Mutational analysis of a nanobody designed against a Gordonia lipoprotein

The target was an Ltp family lipoprotein from Gordonia: MTATGSSQVFEQSPTTGTPGAESLATWEQTSAVAKAKEYLSIMAFSRAGLIDQLEYEGFSTADATYAVTEVEAQGAVDWNEQAAQKARDYRSMTAFSRQGLSEQLEYEGITSTQATYGVDHA

The starting binder was a nanobody, numbered here sequentially rather than by an antibody scheme: EVQLVESGGGLVQPGRSLTLSCAASGFTISDAIMGWYRQAPGKQRELVAAISSLVIKYADSVKGRFTISRDNAKNSIYLQMNSLRPEDTALYYCAAQILYPVDRLYWGQGTQVTVSS

Structure prediction before any mutation:
């Protein structure tokens, strides 16, 4: 089922000229964004892991995906630093070779570049 | 099925002590980063203490007063809270970060600690 957000009446006036009409986020979208930011303040996630965590909280896949995309658009997450902290989390549990740690990060869907960064800064 | 059941909360006077317990099921706690978080009204949930196989970590505000421990045989973690202050009043959550095969954070339902003069 696709959510049909009919959120619009218009307009917020920004203080400087902003082109185009803005749509209002739904209650669920706004809540999912707030929850995503809360989770990022608690621990590190891969992008896919944060979506999965929001689904565990009861958000639909669509709203969870929207939230993480919005957090990215706002610049509120740095996926390299998330990979570094995830690498530290894994190392707090057991020893890893560099290759083993990189493979674990990539298994979770972290990109090869992010995993390299994460292992280098763990 | 992962379950975390907290107990031990209550109303206590400032300066007193309280021990929280969290019994875990559905996973082995030595495979997780286990932790205590708290949330006061109107505030975000914050880390209090975490324990993994190799590392123990505390929030600065509780360091020296609180001690996290675990008992692998009982699959449980504990939080010993000494020298309690009114600002420690919060809903305390047990949490499990299970890293394998895919990272997931699980929460208990929380136990209330109220420190009232």

All structures and effects on binding were predicted by a model, so they are presumably fair estimates but are not measurements.

The first round put tyrosine in place of Arg104 in the binder's CDR3, where arginine formed a salt bridge with target Asp52 and lay against target Tyr56. Predicted binding was weaker. The tyrosine only grazed target Gln53, apparently replacing neither interaction.

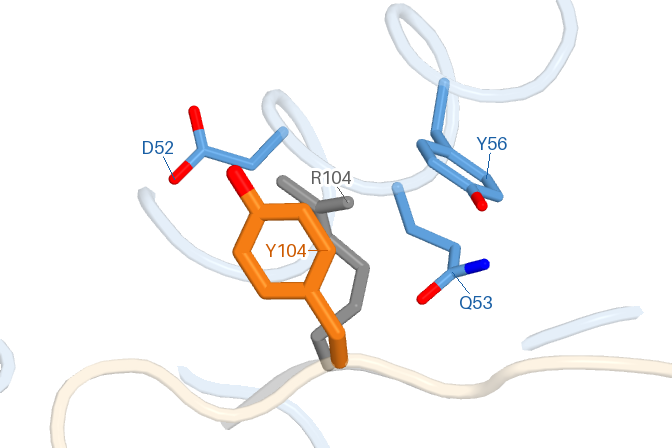
Tyrosine (orange) in place of Arg104 (gray), with target Asp52, Gln53 and Tyr56 (blue). These views use one predicted model apiece and draw its polar contacts as dashes; the text counts only contacts that most of the models share.

The second round placed phenylalanine at Val102, a CDR3 residue with no consistent target contact. Computed binding was essentially unchanged, and the starting design remained the parent sequence, the best so far. The ring reached target Glu108, to no evident benefit.

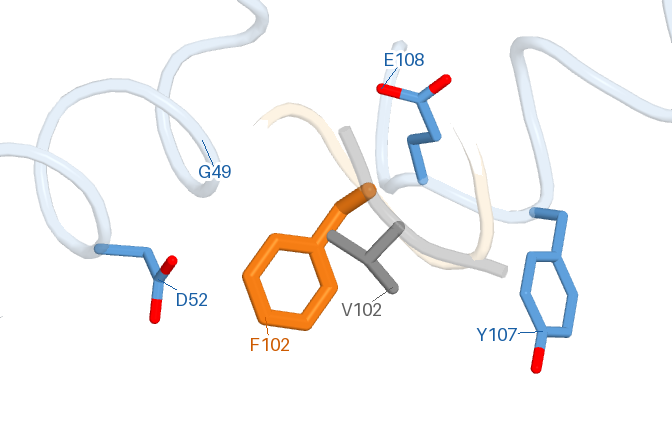
Phenylalanine in place of Val102, with target Asp52, Tyr107 and Glu108.

Next came arginine in place of Gln97, a CDR3 residue that touched target Met43 and hydrogen bonded to target Asp89. Predicted binding was stronger, and the mutation entered the parent sequence. Arginine kept the Met43 contact and formed a salt bridge with Asp89, which probably outweighed repulsion from nearby target Lys86.

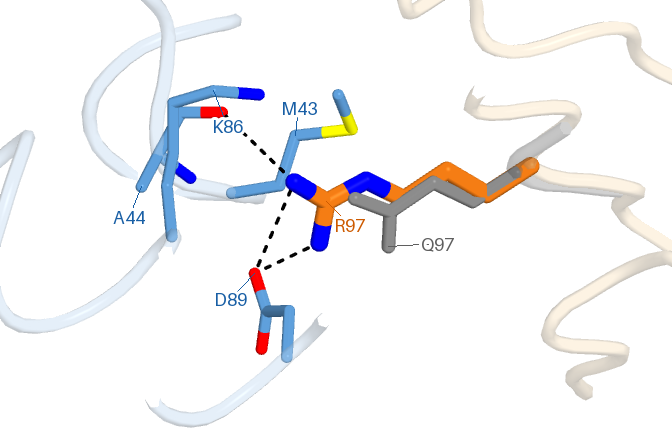
Arginine in place of Gln97, with target Met43, Lys86 and Asp89.

Valine was then tried in place of Leu105 in CDR3, which rested on target Met43 and made a backbone hydrogen bond to target Gln53. Computed binding went up, and valine was carried forward. It preserved that bond and nestled among target Tyr39, Met43, Phe45 and Gln53. In the binder framework, Tyr37 and Trp107 reached target Met43, and Arg45 paired with target Glu38, suggesting that the shorter side chain let the surfaces fit more closely.

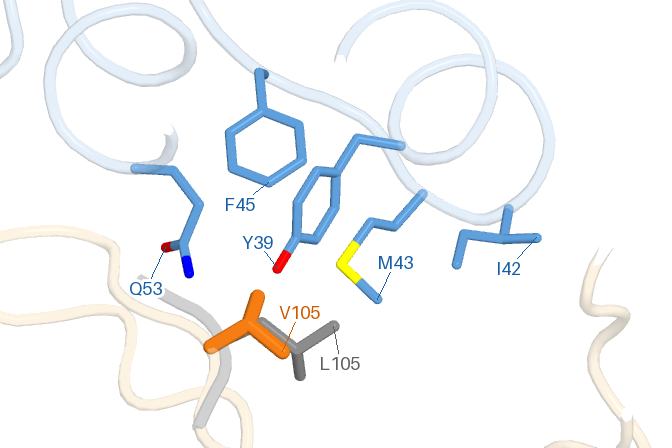
Valine in place of Leu105, with target Tyr39, Met43, Phe45 and Gln53.

The fifth round combined tyrosine in place of Ile33 in CDR1 with tryptophan in place of Tyr106 in CDR3. Ile33 had touched target Asp89 and Met93, and Tyr106 target Tyr56. By the model, this variant was far less likely to bind. Trp106 kept its partner, but Tyr33 lost Asp89, and binder Ser52 lost its side-chain hydrogen bond with target Ser92. Crowding by the new tyrosine was plausible, although neither mutation was tested alone.

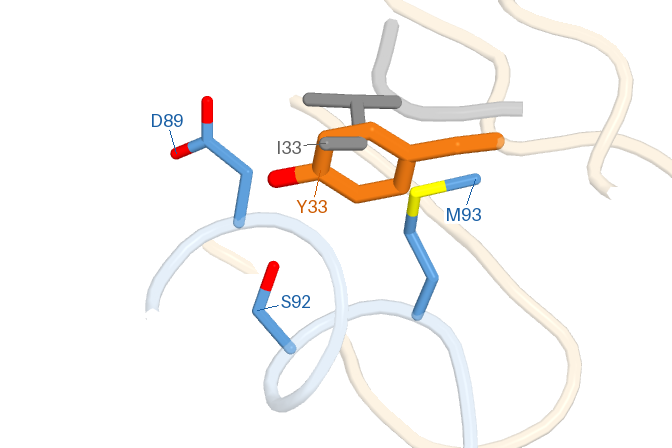
Tyrosine in place of Ile33, with target Asp89, Ser92 and Met93.

Asparagine in place of Ala32 altered a CDR1 residue that only brushed target Met93. Computed binding went down. Asparagine remained just as peripheral, while binder Ser53 gained a hydrogen bond to the Met93 backbone and binder Val105 lost its packing against target Gln53. These shifts offered no clear explanation.

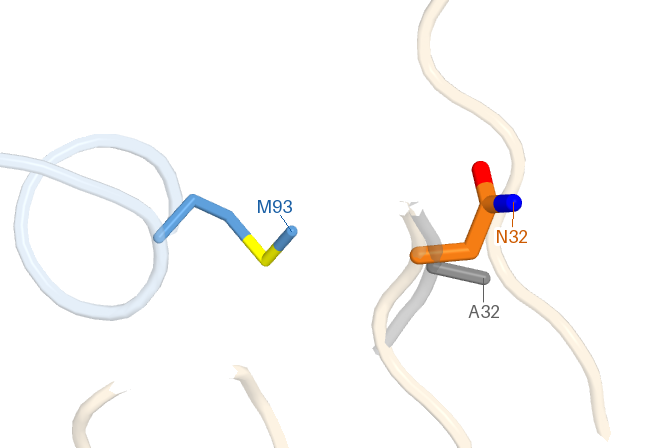
Asparagine in place of Ala32, with target Met93.

In the seventh round, proline took the place of Ser53, a CDR2 residue lying against target Met93. The model rated the variant more likely to bind, and it became the parent sequence. Proline made the same contact, and binder Arg97 now touched target Phe45. The rigid, nonpolar ring may have steadied the loop and suited the methionine better than a hydroxyl did.

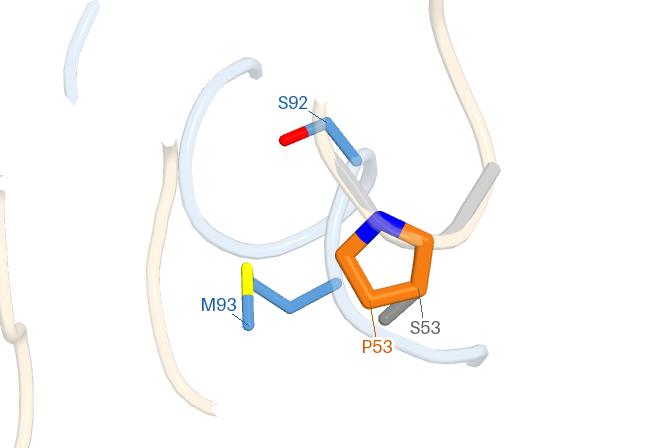
Proline in place of Ser53, with target Ser92 and Met93.

Tyrosine in place of binder Arg97 followed. On the target, the arginine had paired with Asp89, touched Phe45 and hydrogen bonded to the Ala44 backbone. Predicted binding weakened. Tyrosine kept the backbone bond and added one to target Lys86, but lost the Phe45 contact and the salt bridge. As with the original glutamine, a neutral side chain seemed a poorer partner for Asp89.

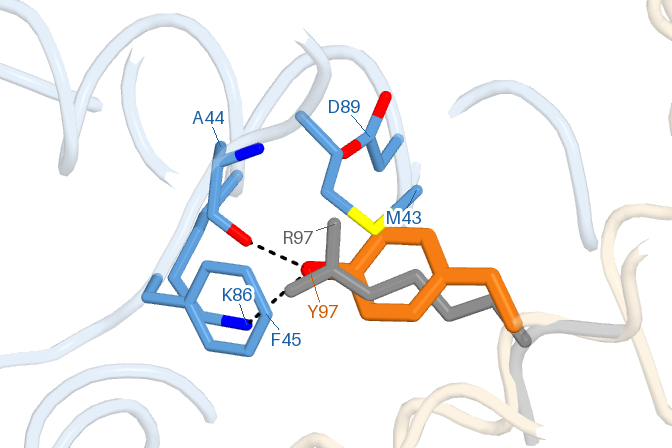
Tyrosine in place of Arg97, with target Ala44, Phe45, Lys86 and Asp89.

The ninth round introduced histidine in place of Leu54 in CDR2 and valine in place of Leu99 in CDR3. Leu54 had lain along target Ser92, Met93 and Thr94, bonding backbone to backbone with Ser92, while Leu99 had touched target Asp89 and Tyr90. Computed binding fell sharply. Histidine kept the old contacts and hydrogen bonded to the Met93 backbone; valine gained a backbone bond to Tyr90 but lost Asp89. The new bonds perhaps failed to repay the loss of nonpolar surface, though the two effects could not be separated.

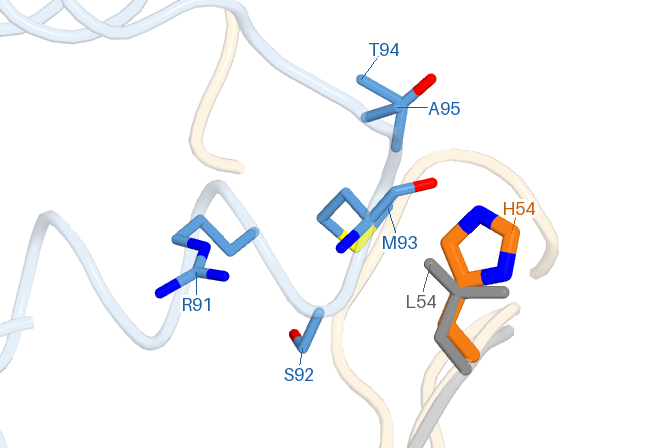
Histidine in place of Leu54, with target Ser92, Met93 and Thr94.

Binder Leu99, still against target Asp89 and Tyr90 in the parent sequence, was next replaced by phenylalanine. Predicted binding stayed about level, and leucine was retained. The ring kept Tyr90 and exchanged Asp89 for target Met93, suggesting room for a larger hydrophobic residue but no reward for it.

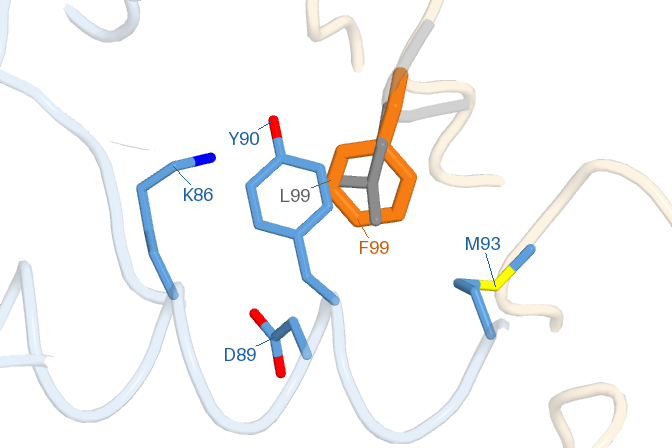
Phenylalanine in place of Leu99, with target Asp89, Tyr90 and Met93.

The eleventh round paired serine in place of Val55 in CDR2 with lysine in place of Val102 in CDR3. Val55 had touched target Ser92, whereas Val102 scarcely reached target Asp52. Computed binding rose, and both mutations joined the parent sequence. Serine stayed against Ser92, and lysine settled against Asp52 without a defined salt bridge. Either charge attraction or a better polar match at Ser92 could have contributed.

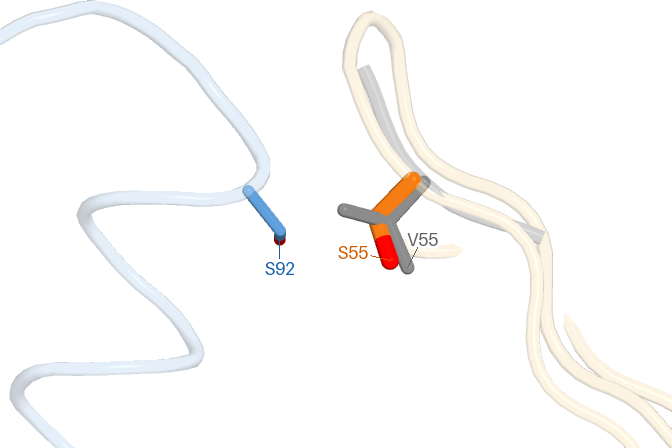
Serine in place of Val55, with target Ser92.

Tyrosine in place of binder Arg104 was then tested in this background, where the arginine contacted only target Tyr56. The variant was less likely to bind, by the model, even though tyrosine touched target Asp52, Gln53 and Tyr56. With no salt bridge to lose, the cost may have come from removing a positive charge near an acidic surface.

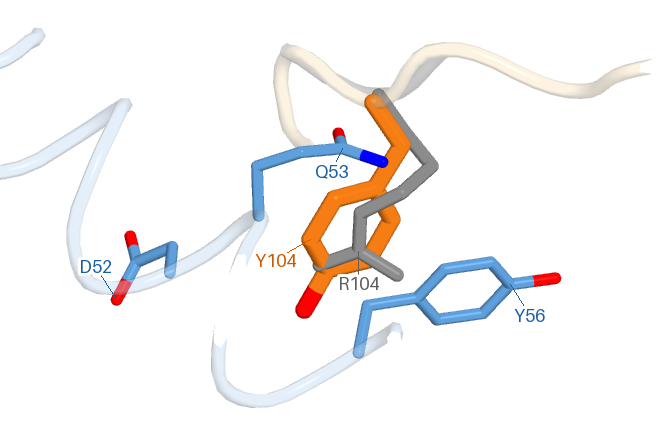
Tyrosine in place of Arg104, with target Asp52, Gln53 and Tyr56.

The thirteenth round put phenylalanine in place of the same Arg104, beside target Tyr56. Predicted binding was weaker. The ring met target Asp52 and Tyr56, and its lack of a hydroxyl did not help, consistent with a preference for arginine's charge.

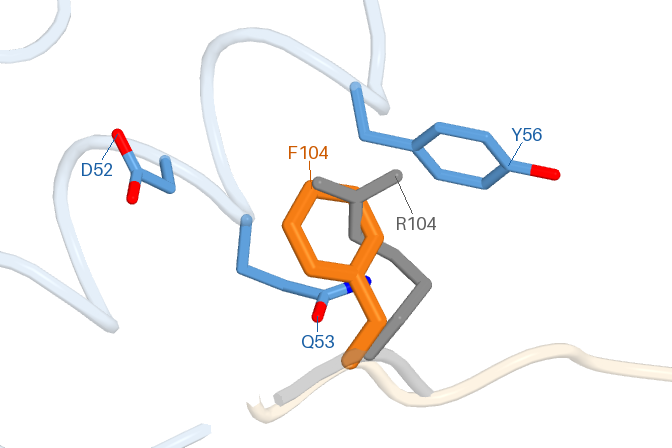
Phenylalanine in place of Arg104, with target Asp52, Gln53 and Tyr56.

Leucine was next put in place of binder Val105, which sat among target Tyr39, Met43, Phe45 and Gln53. Computed binding dropped. Leucine held the backbone hydrogen bond but no longer fitted against Phe45 or Gln53, supporting the inference that the compact valine matched this site better.

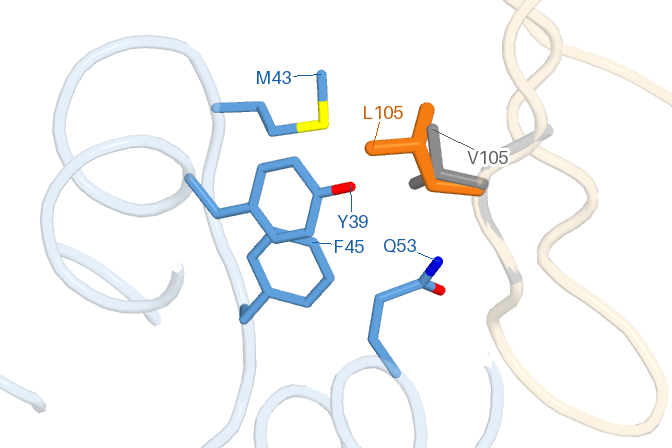
Leucine in place of Val105, with target Tyr39, Met43, Phe45 and Gln53.

The fifteenth round examined tryptophan in place of Asp31, a CDR1 residue at the fringe of target Met93. The model judged binding less likely. Tryptophan made the same glancing contact, so the interface gave no obvious reason.

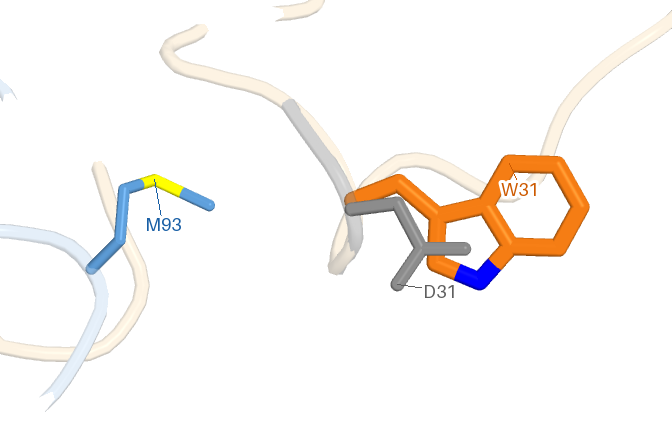
Tryptophan in place of Asp31, with target Met93.

Histidine then took the place of Ser52 in CDR2, which hydrogen bonded to both the backbone and the side chain of target Ser92. This weakened predicted binding. The bond to the backbone disappeared, and binder Ser55 drew away from Ser92, probably because the ring was too large for the serine's position.

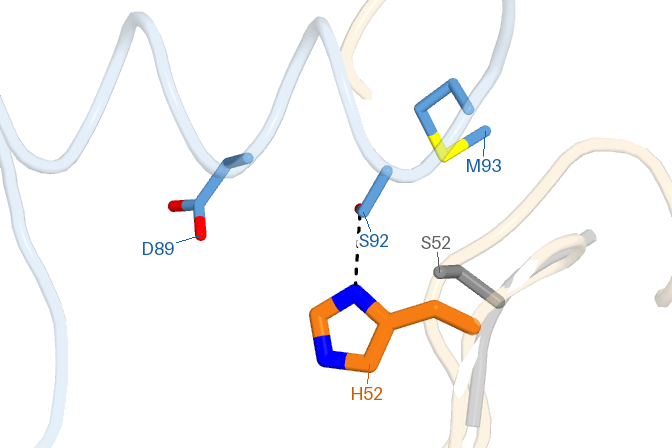
Histidine in place of Ser52, with target Asp89, Ser92 and Met93.

The seventeenth round combined serine in place of binder Pro53, which touched target Met93, with leucine in place of binder Val105, which touched target Tyr39, Met43, Phe45 and Gln53. Computed binding went down steeply. Serine kept Met93, but leucine lost its packing against Phe45 and Gln53, and binder Arg45 no longer paired with target Glu38. The fall exceeded that with leucine alone, suggesting that proline made its own contribution.

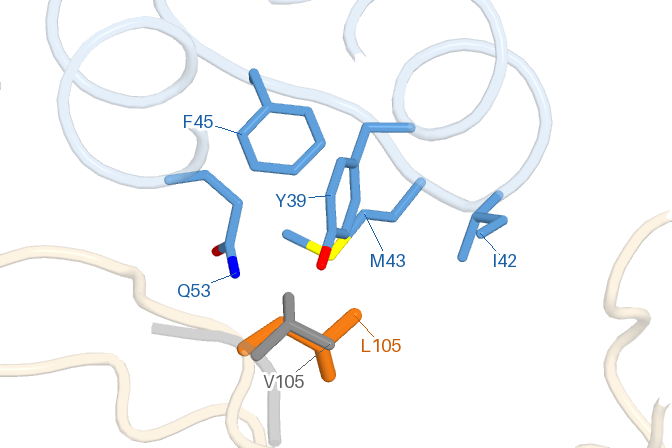
Leucine in place of Val105, with target Tyr39, Ile42, Met43, Phe45 and Gln53.

The best design was therefore that of the eleventh round, carrying Pro53, Ser55, Arg97, Lys102 and Val105. Its interface was modelled with confidence, and its predicted binding was far stronger than at the start.

Its sequence was: EVQLVESGGGLVQPGRSLTLSCAASGFTISDAIMGWYRQAPGKQRELVAAISPLSIKYADSVKGRFTISRDNAKNSIYLQMNSLRPEDTALYYCAARILYPKDRVYWGQGTQVTVSS

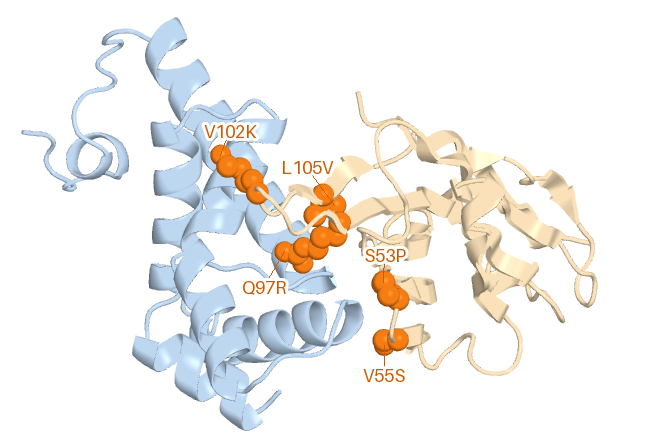
The final complex, with the target pale blue, the binder pale orange and the mutated side chains as orange spheres.

Overall, the predictions favored positive side chains facing the target's acidic residues: Arg97 against target Asp89, and Arg104, possibly helped by Lys102, near target Asp52 and Tyr56. The hydrophobic target patch of Tyr39, Ile42, Met43 and Phe45 was best served by a compact valine at binder position 105, supported by framework Tyr37 and Trp107. Along the target stretch from Asp89 to Thr94, the model favored a small hydrogen-bonding serine at binder position 52 and proline at 53, with leucine or phenylalanine at 99. Binder Ile33 and Leu54 also seemed worth keeping, although each was changed only alongside another mutation. The predictions argued against aromatic rings at binder positions 52, 97 and 104, leucine at 105, and larger residues at the peripheral positions 31 and 32. Added contacts alone were a poor guide, particularly when they came at the expense of a well-placed charge.